A helical minibinder against a Caldalkalibacillus nucleotidase

The starting design is a 63-residue minibinder with two helices, which meets its nucleotidase target mainly through the second.

Target: MAKQQHKLGIDIDGTVTDPATFVPFLNKAFNKNLTLDDITQYHLPPLLGVTDDEFWAWMQKHEGDIYAQAPPAEAAKAVLSELSGRHHLIYITARPPYLKDLTIQWFERHGLPYDHIELLGSHKKVKQAKQHGVELFFEDRLETANAMAEELDIPVILFNTPYNQGTAHRLIHRVRNWTEAKQKLTLLLGATD

Starting binder: MTLEEIAAYLEREIAETERDIKIYEAIVASGKATKRDYDTLFALRWDLRHFQVFLDYVRKQLQ

Backbone model:
């Protein structure tokens, strides 16, 4: 018996999309041979041998095409579809606002459910998560996960990646994939519900 | 939101982001910055660039 709906905050890139989405594009553009395992930090330009300004210019030119081609993370559709009938799915993303139509079209093309999609153009997601009354967050970025846990005192399910290793707040729960995320969510929201 | 309200929002976010950047730049200058501090500074500078571009767009629409 589903007695209570919860408001779930969900990151898009690296969480709903495959975390390796950018890797082939980065390799082609910067003549590299990286795998996801080589992406050990969020600050990418040093790994690519370019300046932050060069990377910014490349991203502005190419990010839309890359986001449009992003594959969904394994099992994301199945798990999110199951959750949609029971909970409110509120996606909060650092994608810039001009990508809203592209992002909605991507969700619809892949059959992904949503109740709200908020494009911030910013990694500072705590204010929007609080405004929406988010009770639990799904993320792939450690800094964002720590901010959510610390400032909102909510649990965060963090998708393990090479770039998000480090000391995590006690409310952060690391998972390998959406199948494991579903199991963890059930425990955190109370399995008897 | 009106364009004026969007501009005011962006101005507040820019100011907040600039304050945070100064904090992390000081950590870097101290020689004590961790790998995660560089990740945070990169994200803050990324955010600032996005806010500035959007604010410039909004201001042009208001003129």
């Amino acid at each position: 018996m589903a007695k209570q709906q919860h408001k779930l905050g969900i990151d898009i890139d690296g969480t709903v999309t495959d975390p390796a989405t950018f890797v082939p594009f980065l390799n082609k553009a910067f003549n590299k041979n990286l795998t996801l395992d080589d992406i050990t930090q969020y600050h990418l330009p040093p790994l690519l041998g370019v300046t932050d300004d060069e990377f910014w210019a490349w991203m502005q030119k190419h990010e839309g095409d890359i986001y449009a081609q992003a594959p969904p993370a394994e099992a994301a559709k199945a798990v999110l579809s199951e959750l949609s009938g029971r909970h409110h799915l509120i996606y909060i993303t650092a994608r810039p606002p001009y990508l809203k139509d592209l992002t909605i079209q991507w969700f619809e093309r892949h059959g992904l459910p949503y109740d709200h999609i908020e494009l911030l153009g910013s990694h500072k997601k705590v204010k929007q998560a609080k405004q929406h009354g988010v009770e639990l967050f799904f993320e792939d970025r450690l800094e964002t996960a720590n901010a959510m846990a610390e400032e909102l005192d909510i649990p965060v399910i963090l998708f393990n990646t090479p770039y998000n290793q480090g000391t995590a707040h006690r409310l952060i729960h690391r998972v390998r994939n959406w199948t494991e995320a579903k199991q963890k969510l059930t425990l955190l929201l109370g399995a008897t519900d | 939101m009106t364009l004026e309200e969007i501009a005011a929002y962006l101005e507040r976010e820019i100011a907040e982001t600039e304050r945070d950047i100064k904090i992390y730049e000081a950590i870097v200058a101290s020689g004590k910055a961790t790998k995660r501090d560089y990740d945070t500074l990169f994200a803050l500078r990324w955010d600032l660039r996005h806010f500035q571009v959007f604010l410039d767009y909004v201001r042009k629409q208001l003129q």

On helix 2, F42, W46 and H50 lie along a target surface that includes Y42, H43, W56 and P96. Binder D47 hydrogen-bonds to the target's S122 and H123, while binder R36 and R49 form salt bridges with target E143 and D53. From helix 1, E13 and E16 pair with target K127, and D20 with target K124. All structures and binding effects here are model predictions, and experiments might show otherwise. Every swap is in the binder, and each step is compared with the best design so far.

The first step, W46Y/R49E/H50M, ranks far lower, leaving the start in place. The variant has no reliable pose, so any explanation rests on the old contacts. All three original side chains touched target W56, and R49E puts a negative charge where arginine paired with target D53, which could turn attraction into repulsion.

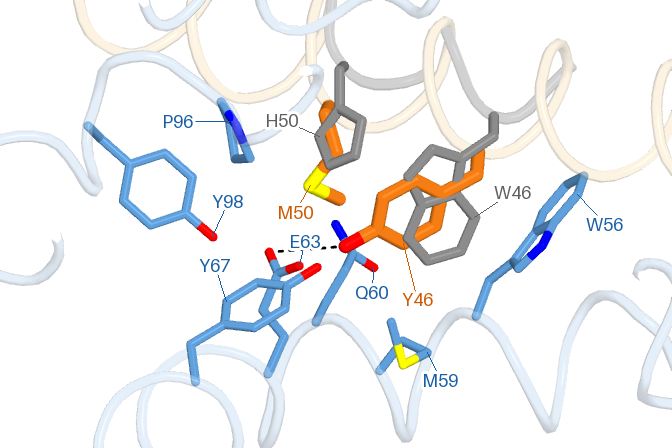
W46Y and H50M near target W56, M59 and P96, with old side chains gray, new ones orange and target residues blue. In every panel, a dashed line is a polar contact in that particular model; the description keeps to bonds found in a majority of the models.

With E16A/W46M/R49S, predicted binding is essentially unchanged, and the swaps are not kept. Alanine gives up the salt bridge to target K127. Methionine still lies against target W56 and H123, and serine trades the pairing with target D53 for a hydrogen bond to Q60. Binder R45 gains a salt bridge to target D52, so compensation is possible, but none of the replaced side chains seems indispensable here.

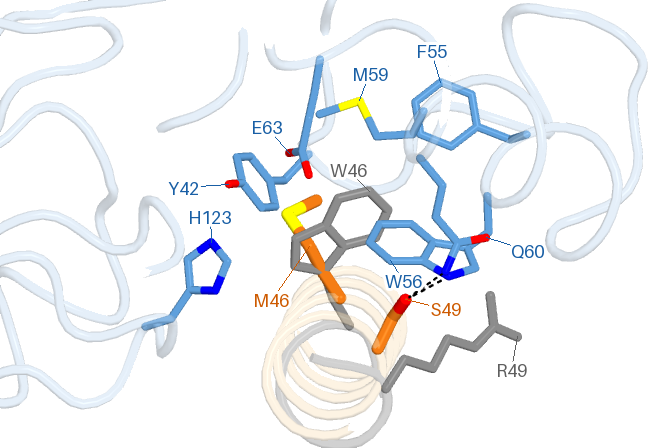
W46M and R49S beside target W56, Q60 and H123.

F42N/D47P/V53P ranks much worse, and no dependable pose emerges. The swaps remove an aromatic ring from the target's Y42, H43 and P45, along with the aspartate that bonded to its S122 and H123. Proline also lacks the backbone NH that a helix needs, so two of them may distort helix 2.

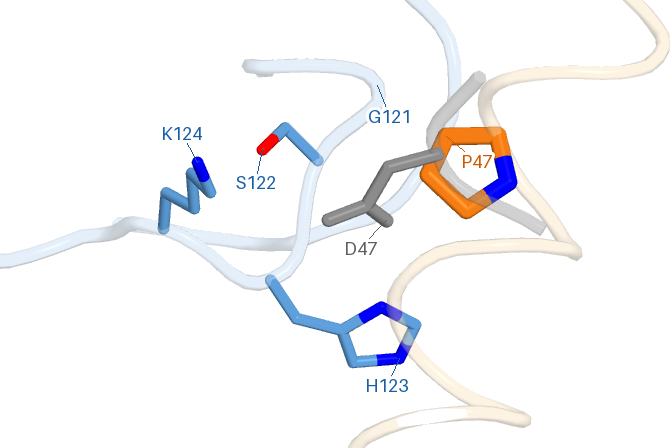
D47P, laid onto the earlier pose, beside target S122 and H123.

Predicted binding is greatly reduced by E16Q/F42E/W46K, with no convincing placement on the target. Binder F42 and W46 covered a largely nonpolar surface, including target F55, W56 and M59. Charged groups are costly to bury there, a likelier cause than the swap at binder position 16, where alanine was tolerated.

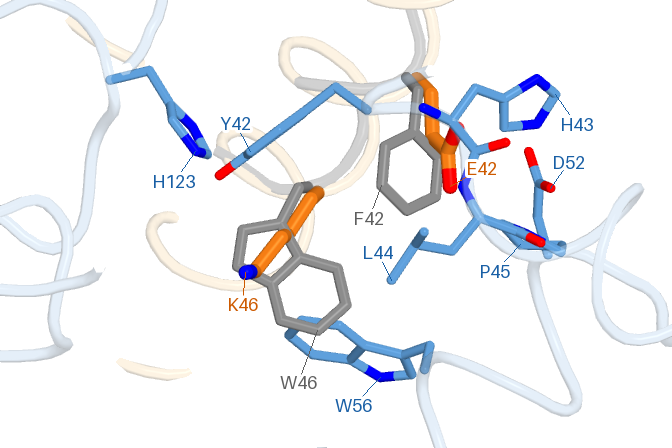
F42E and W46K, laid onto the earlier pose, near target Y42, P45 and W56.

Next, T17Y/K35A/A43K ranks far lower and also lacks a trustworthy pose. Binder K35 had hydrogen-bonded to the backbone of target T40. The small T17 and A43 sat by target K124 and H123 respectively, so their larger replacements may crowd that loop.

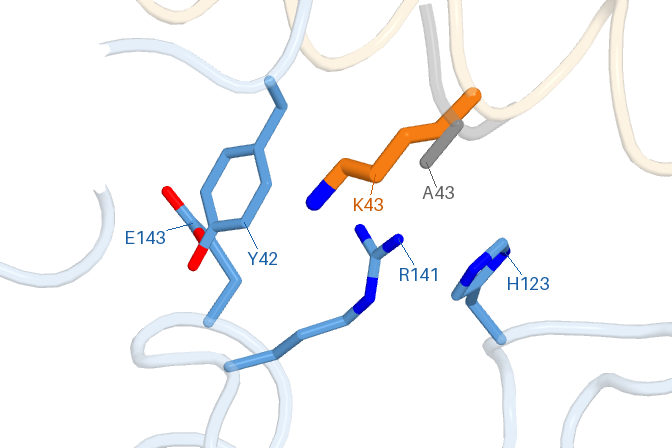
A43K near target H123, R141 and E143.

D39E/D47H/H50N ranks far worse too. Binder E39 keeps a hydrogen bond to the backbone of target Y42 but loses the one to H43. Binder H47 still bonds to target H123, though no longer to S122, and N50 leaves target W56 while bonding to the backbone of G121. Binder E13 also loses its salt bridge. These losses may add up, but no single swap can be blamed.

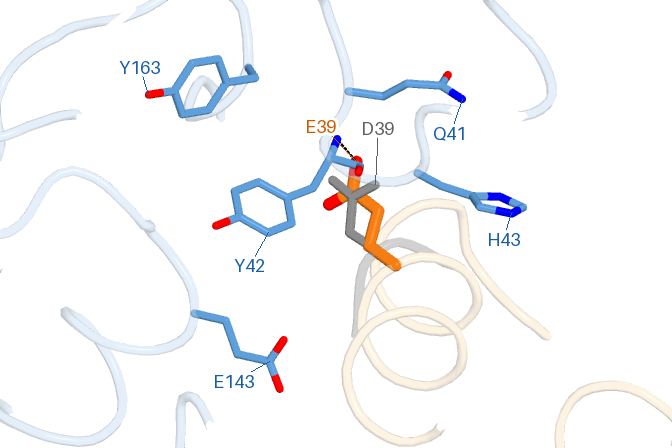
D39E beside target Q41, Y42 and H43.

With F51L/V53F/F54Q, predicted binding is improved, and this variant becomes the best design so far. Leucine only grazes target L120 and G121, where phenylalanine rested on S122. Binder F53 has no consistent contact, Q54 settles against target P97, and Y9 gains a hydrogen bond to target Q128. These modest changes do not clearly explain the gain.

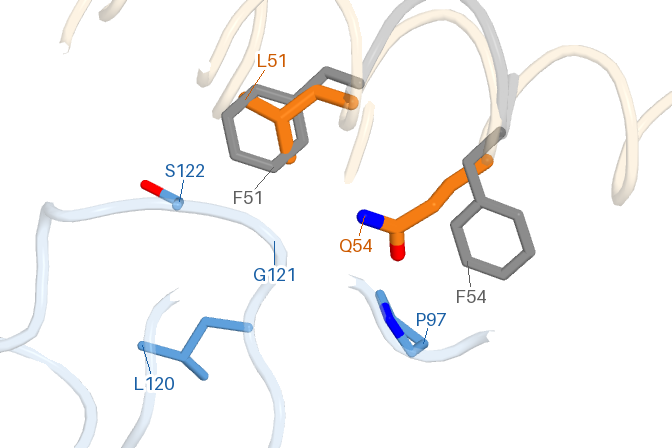
F51L and F54Q near target P97, L120, G121 and S122.

On that new background, E13W/T40Y/R45W ranks much lower. Tryptophan 13 lies against target L120 and S122 but sacrifices the salt bridge to K127, and binder E16 loses a pairing with target K124. Binder Y40 presses on target E143, while W45 hardly reaches target W56. The added bulk apparently fails to make up for the lost charge pairs.

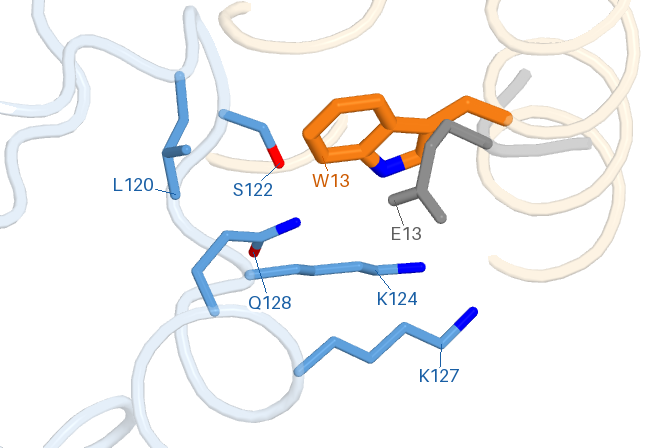
E13W among target L120, S122, K124 and K127.

R45Y/W46V/H50I ranks higher and is carried forward along with the three swaps already kept. Binder Y45 makes no lasting contact. Valine retains target W56 while releasing F55 and M59, and isoleucine at 50 moves from target P96 and G121 onto W56. The binder shifts, bringing its I6 against target P97 and Y98 and its Y9 against P97, although some polar contacts disappear. Compact hydrophobic side chains may permit this new seating, but the credit belongs to the set.

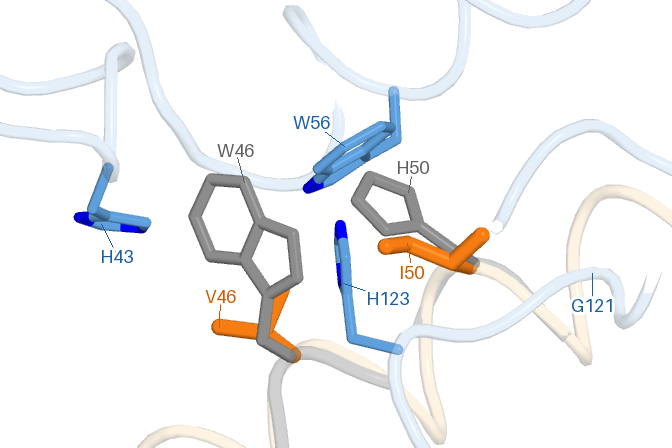
W46V and H50I by target W56, with the old binder laid onto the new pose.

From this design, L10M/L44M/F53A greatly reduces predicted binding. In the shifted pose, binder F53 lies across target D53, W56 and A57, and alanine offers only a backbone hydrogen bond to target Q60 in exchange. Binder M44 loses the leucine's contact with target K124. Although M10 reaches target Y98 as well as P97, the lost packing probably matters more.

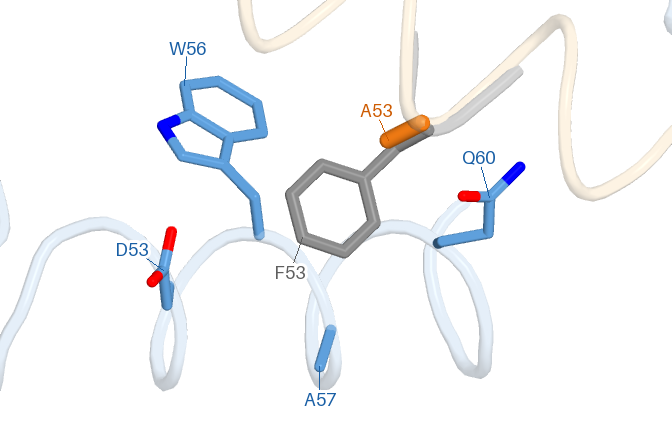
F53A facing target D53, W56, A57 and Q60.

E16Y/D47Y/V58Y ranks far worse, and its pose is uncertain. Tyrosines replace acidic residues that paired with target K127 and hydrogen-bonded to target H123, as well as a valine resting on target Y98. The large rings may not fit, particularly at binder position 47, close against the target loop.

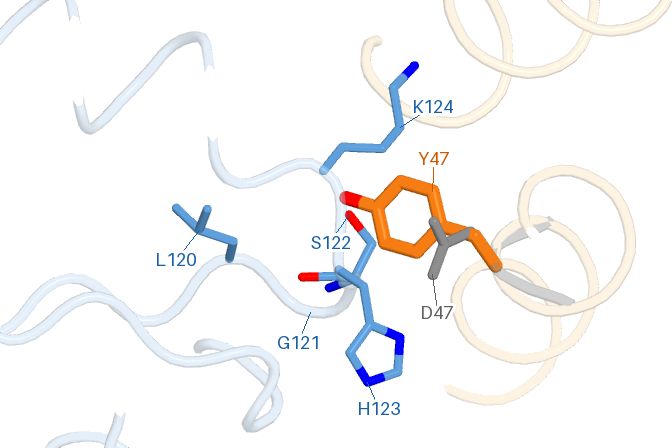
D47Y, laid onto the earlier pose, next to target S122, H123 and K124.

A much lower rank follows Y9M/D20E/F53Y. Methionine preserves packing on target P97 and L120 but loses the hydrogen bond to the L120 backbone. Binder E20 still pairs with target K124, and Y53 stays on target W56 and A57 while hydrogen-bonding to D53. So much survives that the contacts do not account for the size of the drop.

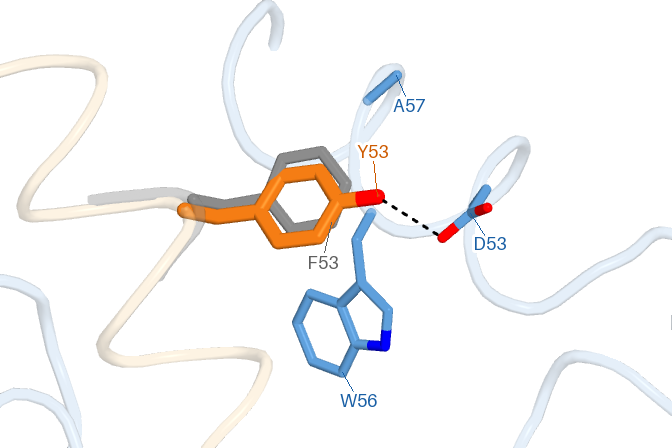
F53Y beside target D53, W56 and A57.

For F53I/Q54H/Y57L, predicted binding is sharply reduced and no pose is credible. The swaps take the aromatic rings off target W56 and Y98 and replace a glutamine that bonded to the backbone of target G121. This end of helix 2 may help hold the shifted pose.

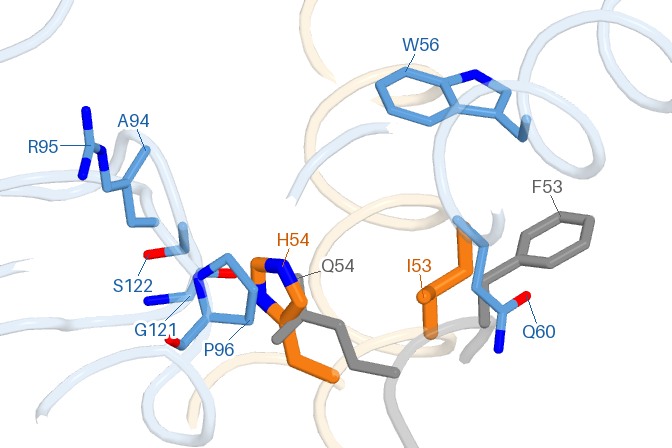
Q54H and F53I near target W56, P96 and G121.

D20E/Q54H/Y57L repeats two of those swaps while retaining binder F53, and it also ranks far lower. Histidine keeps the packing on target P96, Y98 and G121, but its hydrogen bond goes to Y98 instead of G121. Leucine still touches target Q60 and Y98, and E20 still pairs with target K124. Elsewhere, binder L10 leaves target P97, E16 loses target K127, and D47 loses a hydrogen bond to target H123, suggesting that conservative swaps can disturb distant contacts.

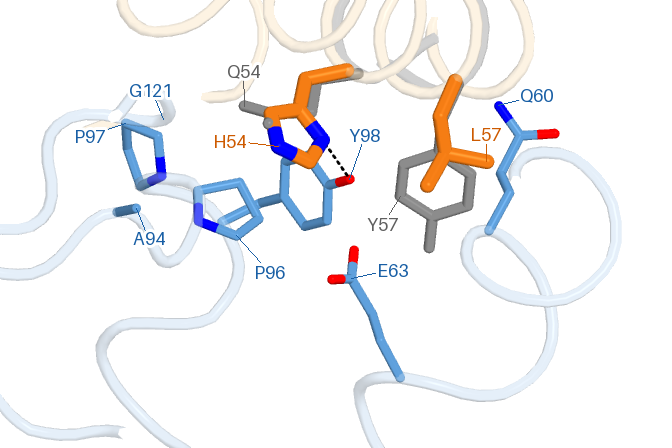
Q54H and Y57L near target Q60, P96, Y98 and G121.

I6F/E16Q/D47Q ranks much worse, without a reliable pose. Phenylalanine may be too bulky where isoleucine met target P97 and Y98. The glutamines remove negative charges next to the target's H123, K124 and K127, which could also contribute.

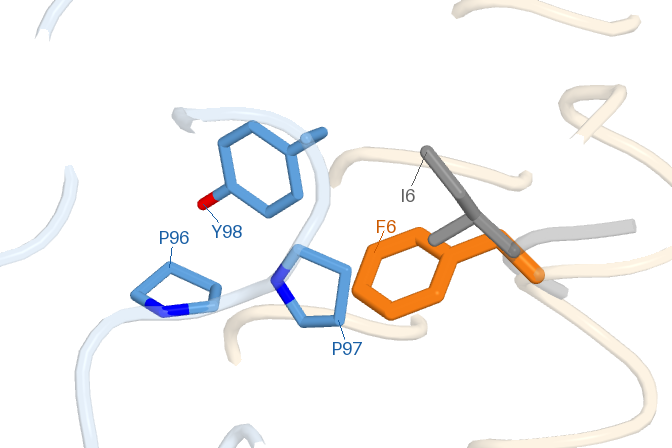
I6F beside target P96, P97 and Y98.

With I6M/V46W/Y57K, predicted binding is strongly reduced. The restored tryptophan spreads over target Y42, W56, M59 and H123, and the binder shifts again. Its M6 and K57 find no stable partners, and its Y9 leaves target P97 and L120. Broader contact at one position seems to come at the expense of the grip around target P97 and Y98.

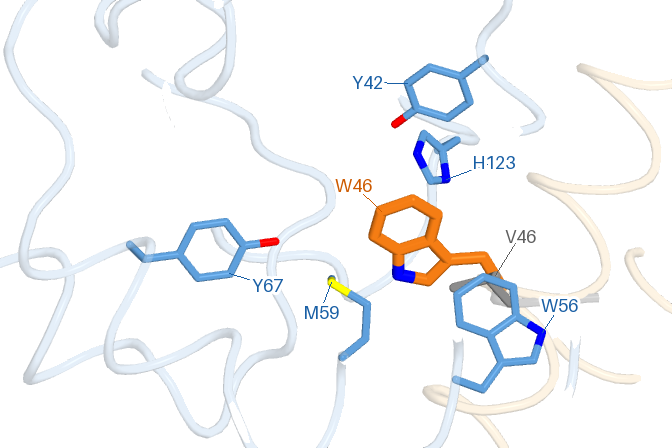
V46W among target Y42, W56, M59 and H123, with the old binder laid onto the new pose.

The best design overall combines F51L/V53F/F54Q with R45Y/W46V/H50I. It ranks far higher than the start, and its interface is predicted with confidence.

Final binder: MTLEEIAAYLEREIAETERDIKIYEAIVASGKATKRDYDTLFALYVDLRILQFQLDYVRKQLQ

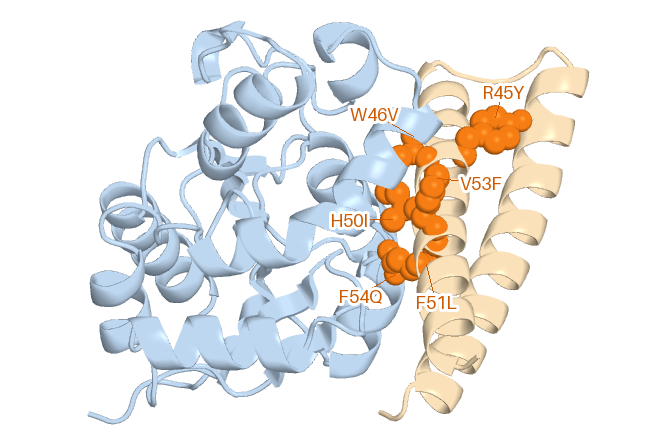
The final complex, with the target pale blue, the binder pale orange and side chains that differ from the start as orange spheres.

The predictions favor a binder that covers two hydrophobic areas of this target. At target W56, they favor compact nonpolar residues at binder positions 46 and 50, with phenylalanine at 53. Around target P96, P97 and Y98, they favor binder I6, Y9, L10, Y57 and V58, together with Q54. Binder Y9 and Q54 also supply hydrogen bonds to the backbone of target L120 and G121.

Beside these areas, the predictions favor a short acidic side chain at binder position 47 for target H123, and acids at 13, 16 and 20 for target K127 and K124, though 16 was dispensable in the starting design. Binder R36 and R49 complement the target's E143, E150 and D53.

They disfavor prolines within helix 2, charges at binder positions 42 and 46, and replacing D47 or, in the final pose, I6, F53, Q54 or Y57. Every swap came with others, so these preferences are inferences from combinations rather than proven effects of single residues.